The target is an N-acetyltransferase from the Bacteroidota/Chlorobiota group. Its binding site is broad, running from exposed strands across several helices to a stretch of strands and loops rich in aromatic residues. The binder, a 68-residue minibinder, covers it with a helical body and an extended C-terminal tail.

Target sequence: MANAQVLFETNRLKLREFNGNDAEGLFQLNLAPEVQRFTGDMPFNSVDEARSFINDYSHYQDYGYGRWAVLLKETNEFVGWCGLKYIPEFNDVDLGYRILRKFWGQGIATEASVGSLKHGFQQLKMDKIVGRAHAENLASIKVMAKTGMWFEKAMEYDIGPTLQYAMSKQKFPS

Starting binder sequence: MPTYEELLEIAAGFPWAYRVILNHREEFEEILRFSREHYELFSRLGDAAVPILAASDKSEAPSAAYSP

Co-folded model of the target and the binder:
């Protein structure tokens, strides 16, 4: 289903809800050592397990948003995911992203993240969005900074030392 | 936007995070410059800033902390 509903686009990217065709890409994303080290996510045991995760993913139904598949417009290739997640422990909305290694160094995480912030503030009428990364994950912290988010606070969290960045509707460029 | 010294002050209650920031001064000073430059560009150009910001940096884009 390569033509599943596109939620929004950026210059180079389409963002849509996950579907079963994303299972291979999602499986590959979690194999990266950086994912395991900095996020605590376990690798899926198989592509079928990744597909089951996608089939069971309820965030869209529960909240009207979630993490979205990121595709290149030109080739329709799956390059990763980016989006918004409600975090009950903190009662806030978290920007997140994960990009396949072969697509790093091209500004994709930044582009997808700014698009996701715009969608959250303008379409979903959110007031504030945060982002969190392990303090040693300098590449992820750079993405948050490049989206215009500012450092808000430090915390010590399940994954270790964590930096929280924020953006508010008031500060987000229209 | 905080200075590097203000960043350390904000983190002071969290010894682990504080030590990481302290040990990566050059990287965090670079990150603070990105934040300032991006804020200024967004303030001036709005949506038109997005392609410029995305294209201007070839940094790797690994994963954020939270799962899907």
């Amino acid at each position: 289903m390569a033509n599943a509903q596109v939620l929004f686009e950026t210059n180079r990217l389409k963002l849509r809800e996950f579907n079963g065709n994303d299972a291979e890409g999602l499986f590959q994303l979690n194999l990266a050592p950086e994912v395991q080290r900095f996020t605590g996510d376990m690798p899926f045991n198989s592509v079928d397990e990744a597909r089951s995760f996608i089939n069971d993913y309820s965030h869209y139904q529960d909240y009207g948003y979630g993490r979205w598949a990121v595709l290149l417009k030109e080739t329709n290739e799956f390059v990763g995911w980016c989006g918004l997640k409600y975090i009950p422990e903190f009662n806030d909305v978290d920007l997140g992203y994960r990009i396949l290694r072969k697509f790093w160094g091209q500004g994709i995480a930044t582009e997808a993240s700014v698009g996701s912030l715009k969608h959250g503030f303008q379409q979903l009428k959110m007031d504030k969005i945060v982002g969190r990364a392990h303090a040693e994950n300098l590449a992820s912290i750079k993405v948050m900074a490049k989206t215009g988010m500012w450092f808000e606070k430090a915390m010590e969290y399940d994954i270790g030392p964590t930096l929280q960045y924020a953006m508010s509707k008031q500060k987000f460029p229209s | 936007m905080p200075t590097y010294e203000e960043l350390l002050e904000i983190a002071a209650g969290f010894p682990w995070a504080y030590r990481v920031i302290l040990n990566h001064r050059e990287e965090f000073e670079e990150i603070l410059r990105f934040s300032r430059e991006h804020y200024e560009l967004f303030s001036r150009l709005g949506d038109a800033a997005v392609p410029i910001l995305a294209a201007s940096d070839k940094s790797e884009a690994p994963s954020a902390a939270y799962s899907p």

All structures and binding changes here are computed predictions, not measurements. Each mutant alters the binder and is compared with the baseline, the best design up to that point.

## Mutant 1: L7M

L7M scores far above the starting design and becomes the baseline. In helix 1, both leucine and methionine rest against target F151. Around them, binder P2 now reaches F151 and binder I10 meets target K153, although a backbone hydrogen bond from the tail to target S140 is lost. Flexible, sulfur-containing methionine often suits aromatic rings, and it may let this end of the binder settle more closely.

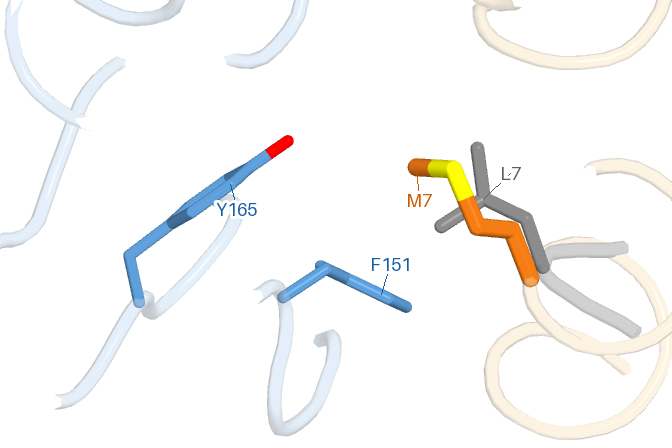
L7M beside target F151 and Y165, with the old side chain in gray, the new one in orange and target residues in blue. Each close-up shows one of several predicted models, with close polar atoms joined by dashes; the text counts only contacts that most of the models share.

## Mutant 2: P62L

P62L ranks about level with the baseline, so proline stays. This tail residue only grazes target Y97, R98, A139 and S140 in either form. With such loose contact, the larger hydrophobic side chain apparently has little to gain.

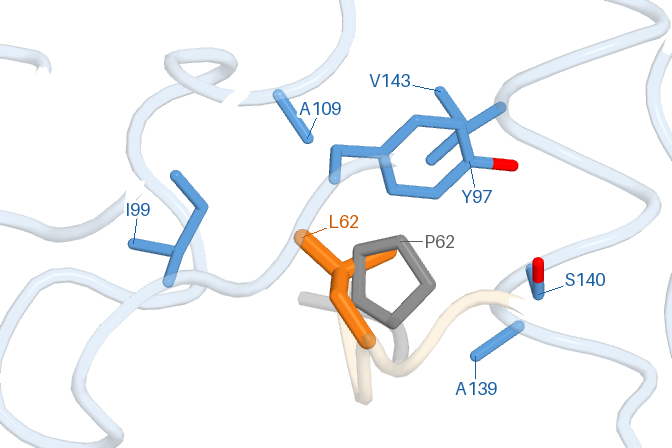
P62L among target Y97, I99, A139 and S140.

## Mutant 3: A54E+E60F

A54E+E60F is expected to be a weaker binder and is set aside. In helix 4, E54 keeps alanine's contact with target G107 and adds a salt bridge to target R12, but it also sits near the negative target E111. Tail residue 60 lies against target W104 before and after. Repulsion may outweigh the new salt bridge, though either mutation could be responsible.

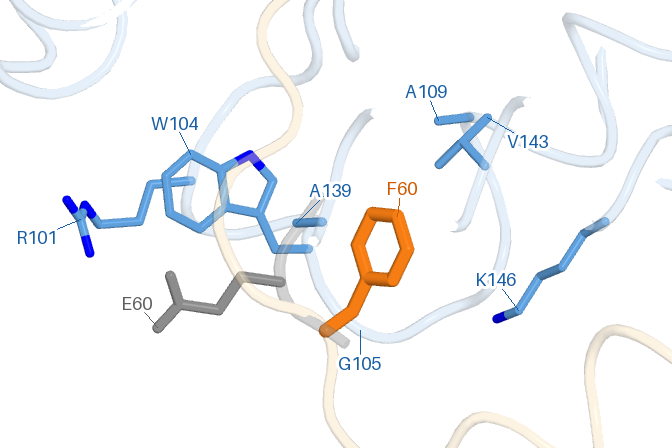
E60F near target R101, W104 and G105.

## Mutant 4: V20H+D47V

V20H+D47V ranks far lower, and neither mutation is kept. In helix 2, H20 retains valine's contacts with target A135 and E136 and hydrogen-bonds to the A135 backbone, but binder F14 and W16 lose touch with target E156. In helix 4, valine cannot replace the salt bridge from D47 to target K118. The missing charge pair is a plausible cause, as is the disturbance around helix 2.

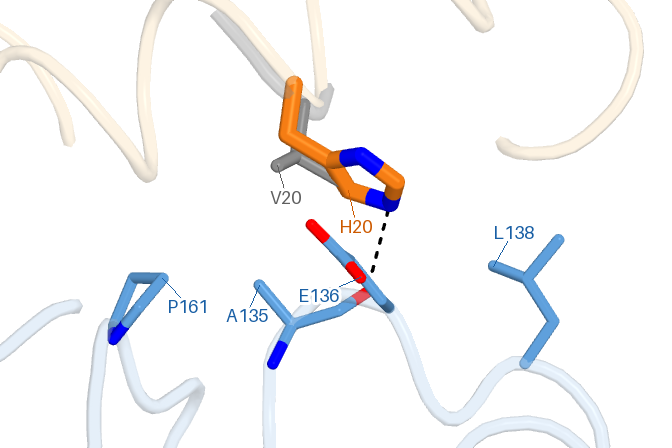
V20H with target A135, E136, L138 and P161.

## Mutant 5: H38A+S63V

H38A+S63V is expected to be a much stronger binder, and both mutations join the baseline. In helix 3, alanine keeps histidine's contact with target K146, while binder F34 gains target K142 and A145, and binder F42 gains target T147. In the tail, where serine made only glancing contacts, V63 nestles against target V35 and R98, and its backbone hydrogen-bonds to target N137 and S140. A smaller residue may seat the helix better, and valine may steady the extended tail, but their contributions cannot be separated.

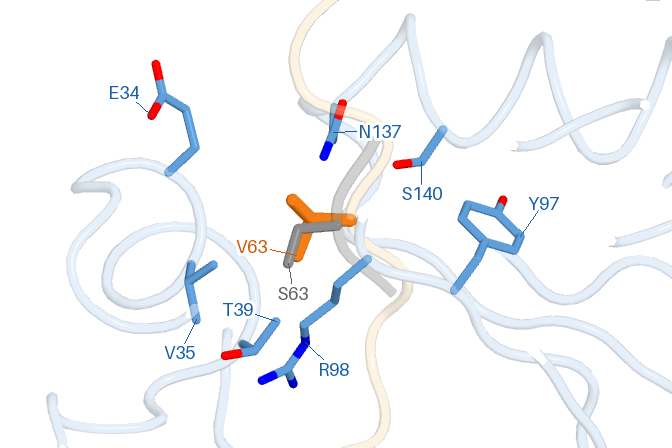
S63V surrounded by target V35, R98, N137 and S140.

## Mutant 6: P51Q+A61M+P68G

P51Q+A61M+P68G scores below the baseline and is dropped. In helix 4, Q51 turns a faint contact with target N11 into a hydrogen bond. In the tail, M61 still touches target E34 and W104 but lacks alanine's backbone hydrogen bonds to target N137 and S140. Glycine at the tip gives up proline's contacts with target F53, R67 and W81. A more loosely held tail probably costs more than the glutamine returns.

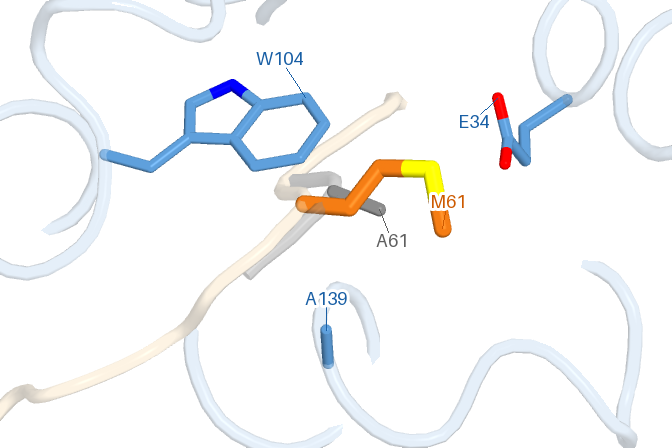
A61M next to target E34, W104 and A139.

## Mutant 7: F42I+A61Q+V63M

With F42I+A61Q+V63M, predicted binding is essentially unchanged, and the baseline stands. In helix 3, I42 keeps target P173 but loses phenylalanine's reach to target V114 and T147. In the tail, Q61 preserves alanine's contacts, backbone hydrogen bonds included, and M63 extends to target E34, F38 and T39. Gains and losses may cancel, or each may matter little.

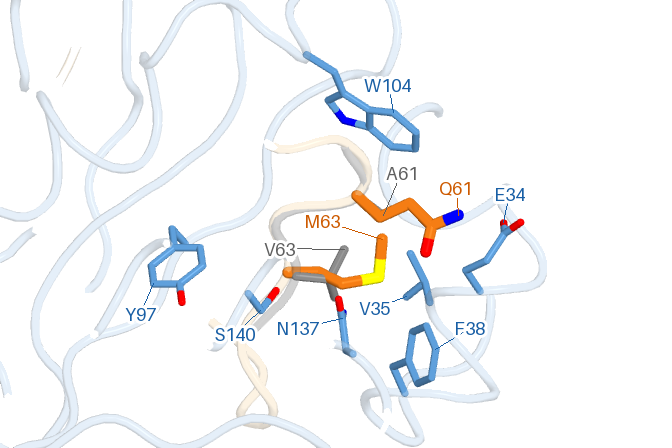
V63M and A61Q with target E34, V35, F38, W104 and S140.

## Mutant 8: L53Y+E60H

L53Y+E60H ranks lower and is not carried forward. In helix 4, L53 only skims target T110 and K146, whereas tyrosine leans on K146. Binder S56 loses its hydrogen bond to that lysine, and binder A54 leaves target G107. H60 meets target W104 just as glutamate does. The bulky tyrosine may shift helix 4, although the histidine could also contribute.

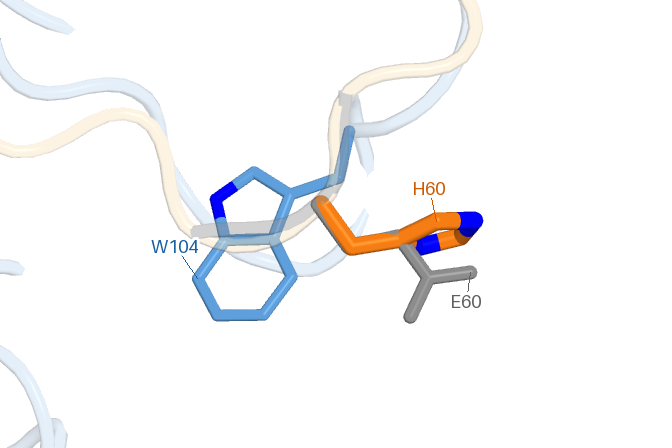
E60H against target W104.

## Mutant 9: I31W

I31W is expected to be a weaker binder, so isoleucine remains. From helix 3, I31 contacts target I141 and K142, and tryptophan adds target L138 and A145. However, binder V20, E27 and S35 lose contact with target E136, L138 and A145, respectively. The large ring seems to win its extra surface by displacing its neighbors.

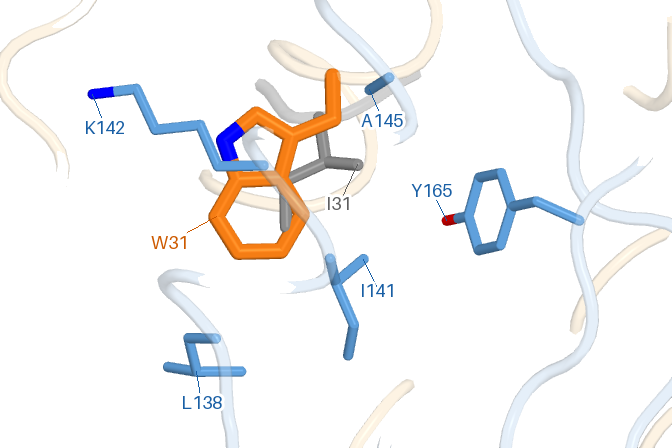
I31W facing target L138, I141, K142 and A145.

## Mutant 10: M1E+F34I+F42L

M1E+F34I+F42L scores above the baseline and replaces it. At the N-terminus, E1 keeps methionine's contact with target W150. In helix 3, I34 still covers target K142, A145 and K146, while L42 holds target T147 and P173 but not V114. Elsewhere, binder Y39 reaches target M167 and binder D57 hydrogen-bonds to the backbone of target T110, though binder V63 slips off target V35 and R98. Smaller aliphatic side chains may fit helix 3 better, but no mutation can be credited alone.

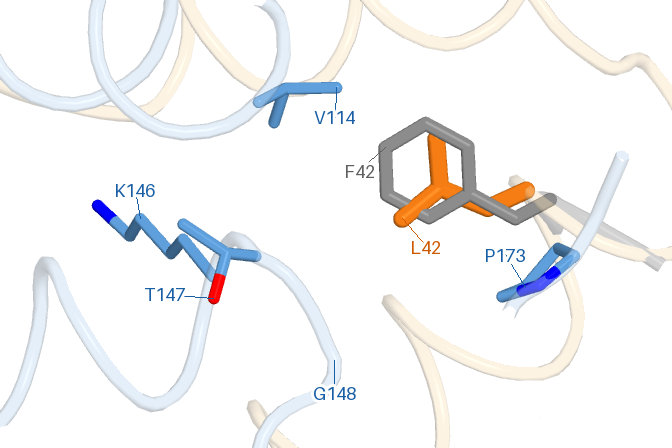
F42L near target V114, T147 and P173.

## Mutant 11: W16K+Y66L

W16K+Y66L scores about the same as the baseline and is not adopted. In helix 2, K16 keeps tryptophan's contact with target P161 and adds target E156. In the tail, leucine loses tyrosine's hydrogen bonds to target H134 and T162, but stays against target Y157 and finds target I87, D94 and R132. The new contacts may compensate for the old ones.

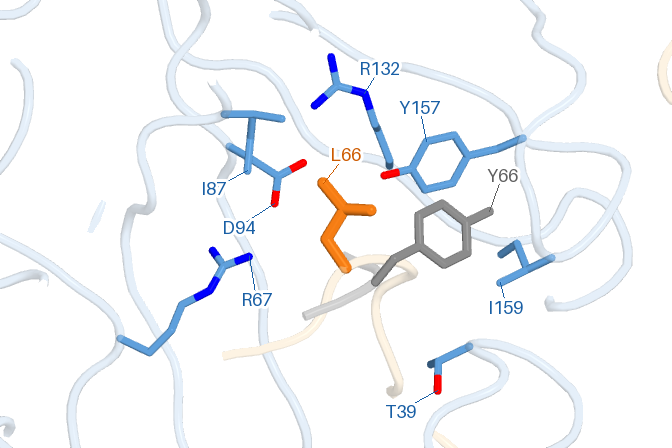
Y66L among target I87, D94, R132 and Y157.

## Mutant 12: L53D

L53D ranks far lower, and leucine is retained. Its light touch on target T110 and K146 gives way to no stable contact at all, a difference too small to explain the outcome. Nearby, binder A54 leaves target G107, and binder S56 loses its backbone hydrogen bond to target K146. Leucine may support the binder's own fold and position helix 4, a role ill suited to aspartate, which is charged and forms helices poorly.

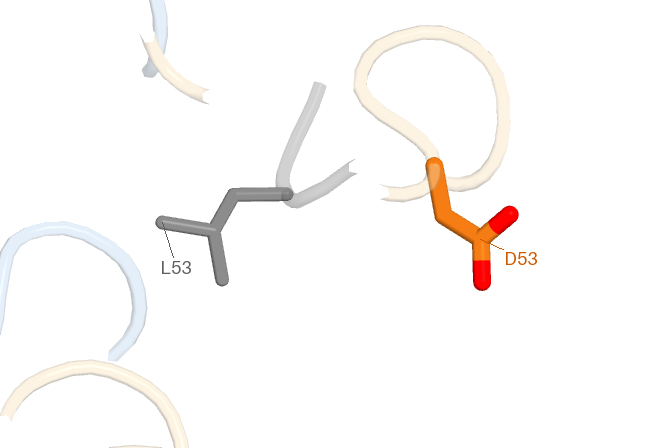
L53D, with the old binder laid onto the new pose and no target residue close enough to draw.

## Mutant 13: W16I

W16I leaves predicted binding about where it was, so the baseline keeps tryptophan. Isoleucine maintains the helix 2 contact with target P161 and adds target E156, which also hydrogen-bonds to the backbone of binder A17. Taken with the earlier lysine, this suggests that position 16 does not need a large aromatic ring.

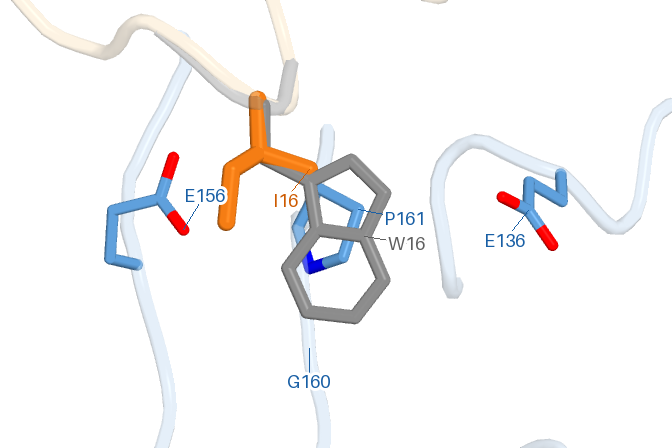
W16I beside target E136, E156, G160 and P161.

## Mutant 14: Y66W

Y66W ranks alongside the baseline, which stays as it is. Tryptophan keeps the tail against target Y157 and I159. It trades tyrosine's hydrogen bonds for contacts with target F90, R132 and M155 and a backbone hydrogen bond to target R98. As with leucine, this region appears able to hold a sizeable hydrophobic group in more than one way.

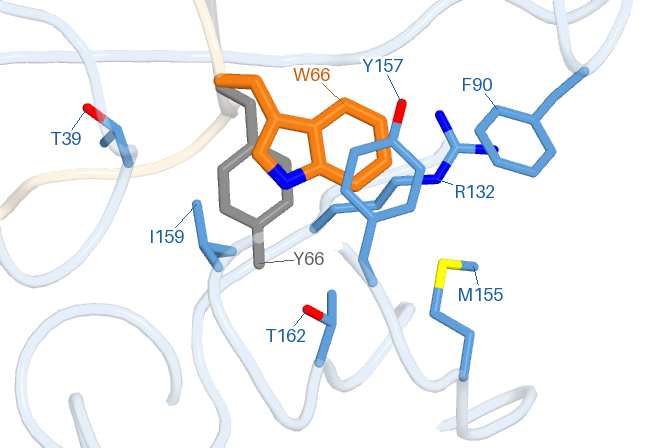
Y66W with target F90, R132, M155, Y157 and I159.

## Mutant 15: D57T

D57T is expected to be a weaker binder and is discarded. Just after helix 4, D57 hydrogen-bonds to the side chain and backbone of target T110 and pairs backbone to backbone with target G107. Threonine replaces all this with a backbone hydrogen bond to target K146. These aspartate contacts lie at the start of a target helix, where free amide groups welcome a negative charge, which probably explains the preference.

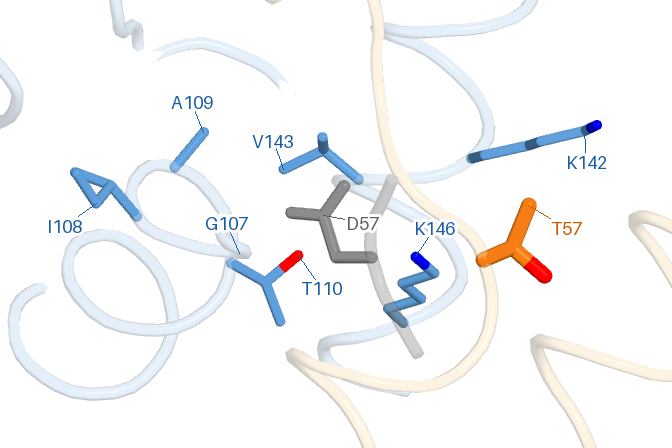
D57T near target G107, T110 and K146.

## Mutant 16: S35F+L53E

S35F+L53E scores far below the baseline and is not kept. Its placement on the target is too uncertain for new contacts to be read. In the baseline, S35 of helix 3 fits against target A145 and hydrogen-bonds to the backbone of target M149. Phenylalanine cannot make that side-chain bond and may be too large. Yet glutamate at 53 could account for the drop by itself, given the result with aspartate.

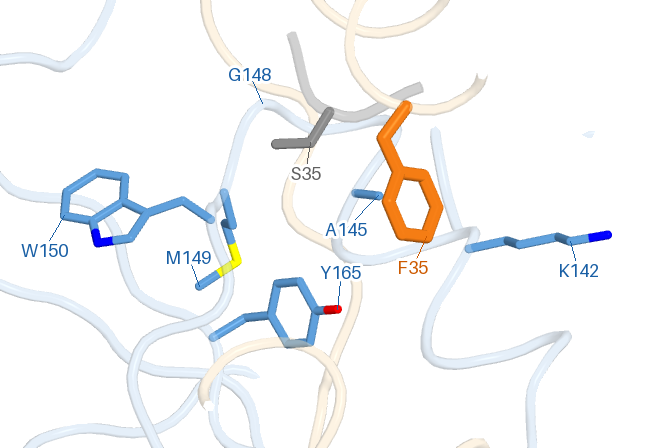
S35F, with the mutant laid onto the earlier design's pose, beside target A145, G148 and M149.

## What the predictions favor

The best design is mutant 10, which carries M1E+L7M+F34I+H38A+F42L+S63V relative to the start. It ranks far higher than the starting design, and its interface is predicted with confidence.

Final binder sequence: EPTYEEMLEIAAGFPWAYRVILNHREEFEEILRISREAYELLSRLGDAAVPILAASDKSEAPVAAYSP

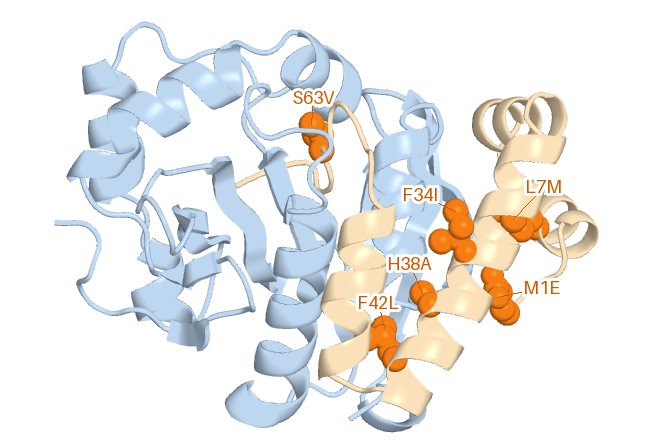
The whole final complex, with the target in pale blue, the binder in pale orange and side chains that differ from the start as orange spheres.

In the binder's body, the predictions favor well-fitted hydrophobic side chains. Methionine at 7, against target F151, is the one gain traced to a single mutation. Along helix 3, binder F28, I31, I34, A38 and L42 cover the target helix from L138 to T147, although support for the last three comes only from combined mutations. Aspartate is favored at 57, beside target T110, and probably at 47, opposite target K118.

The tail appears to rely on backbone hydrogen bonds, with alanine at 61, valine at 63 and a terminal proline against target F53 and W81 in the best design. Binder positions 16, 62 and 66 tolerate the replacements tried, without gain. The predictions argue against tryptophan at 31 and an acidic residue in place of leucine at 53, and less certainly against bulk at 35 or 53, glycine at 68 and a negative charge near target E111. Added contacts are not enough by themselves: the favored side chains seem to be those that also let their neighbors stay seated.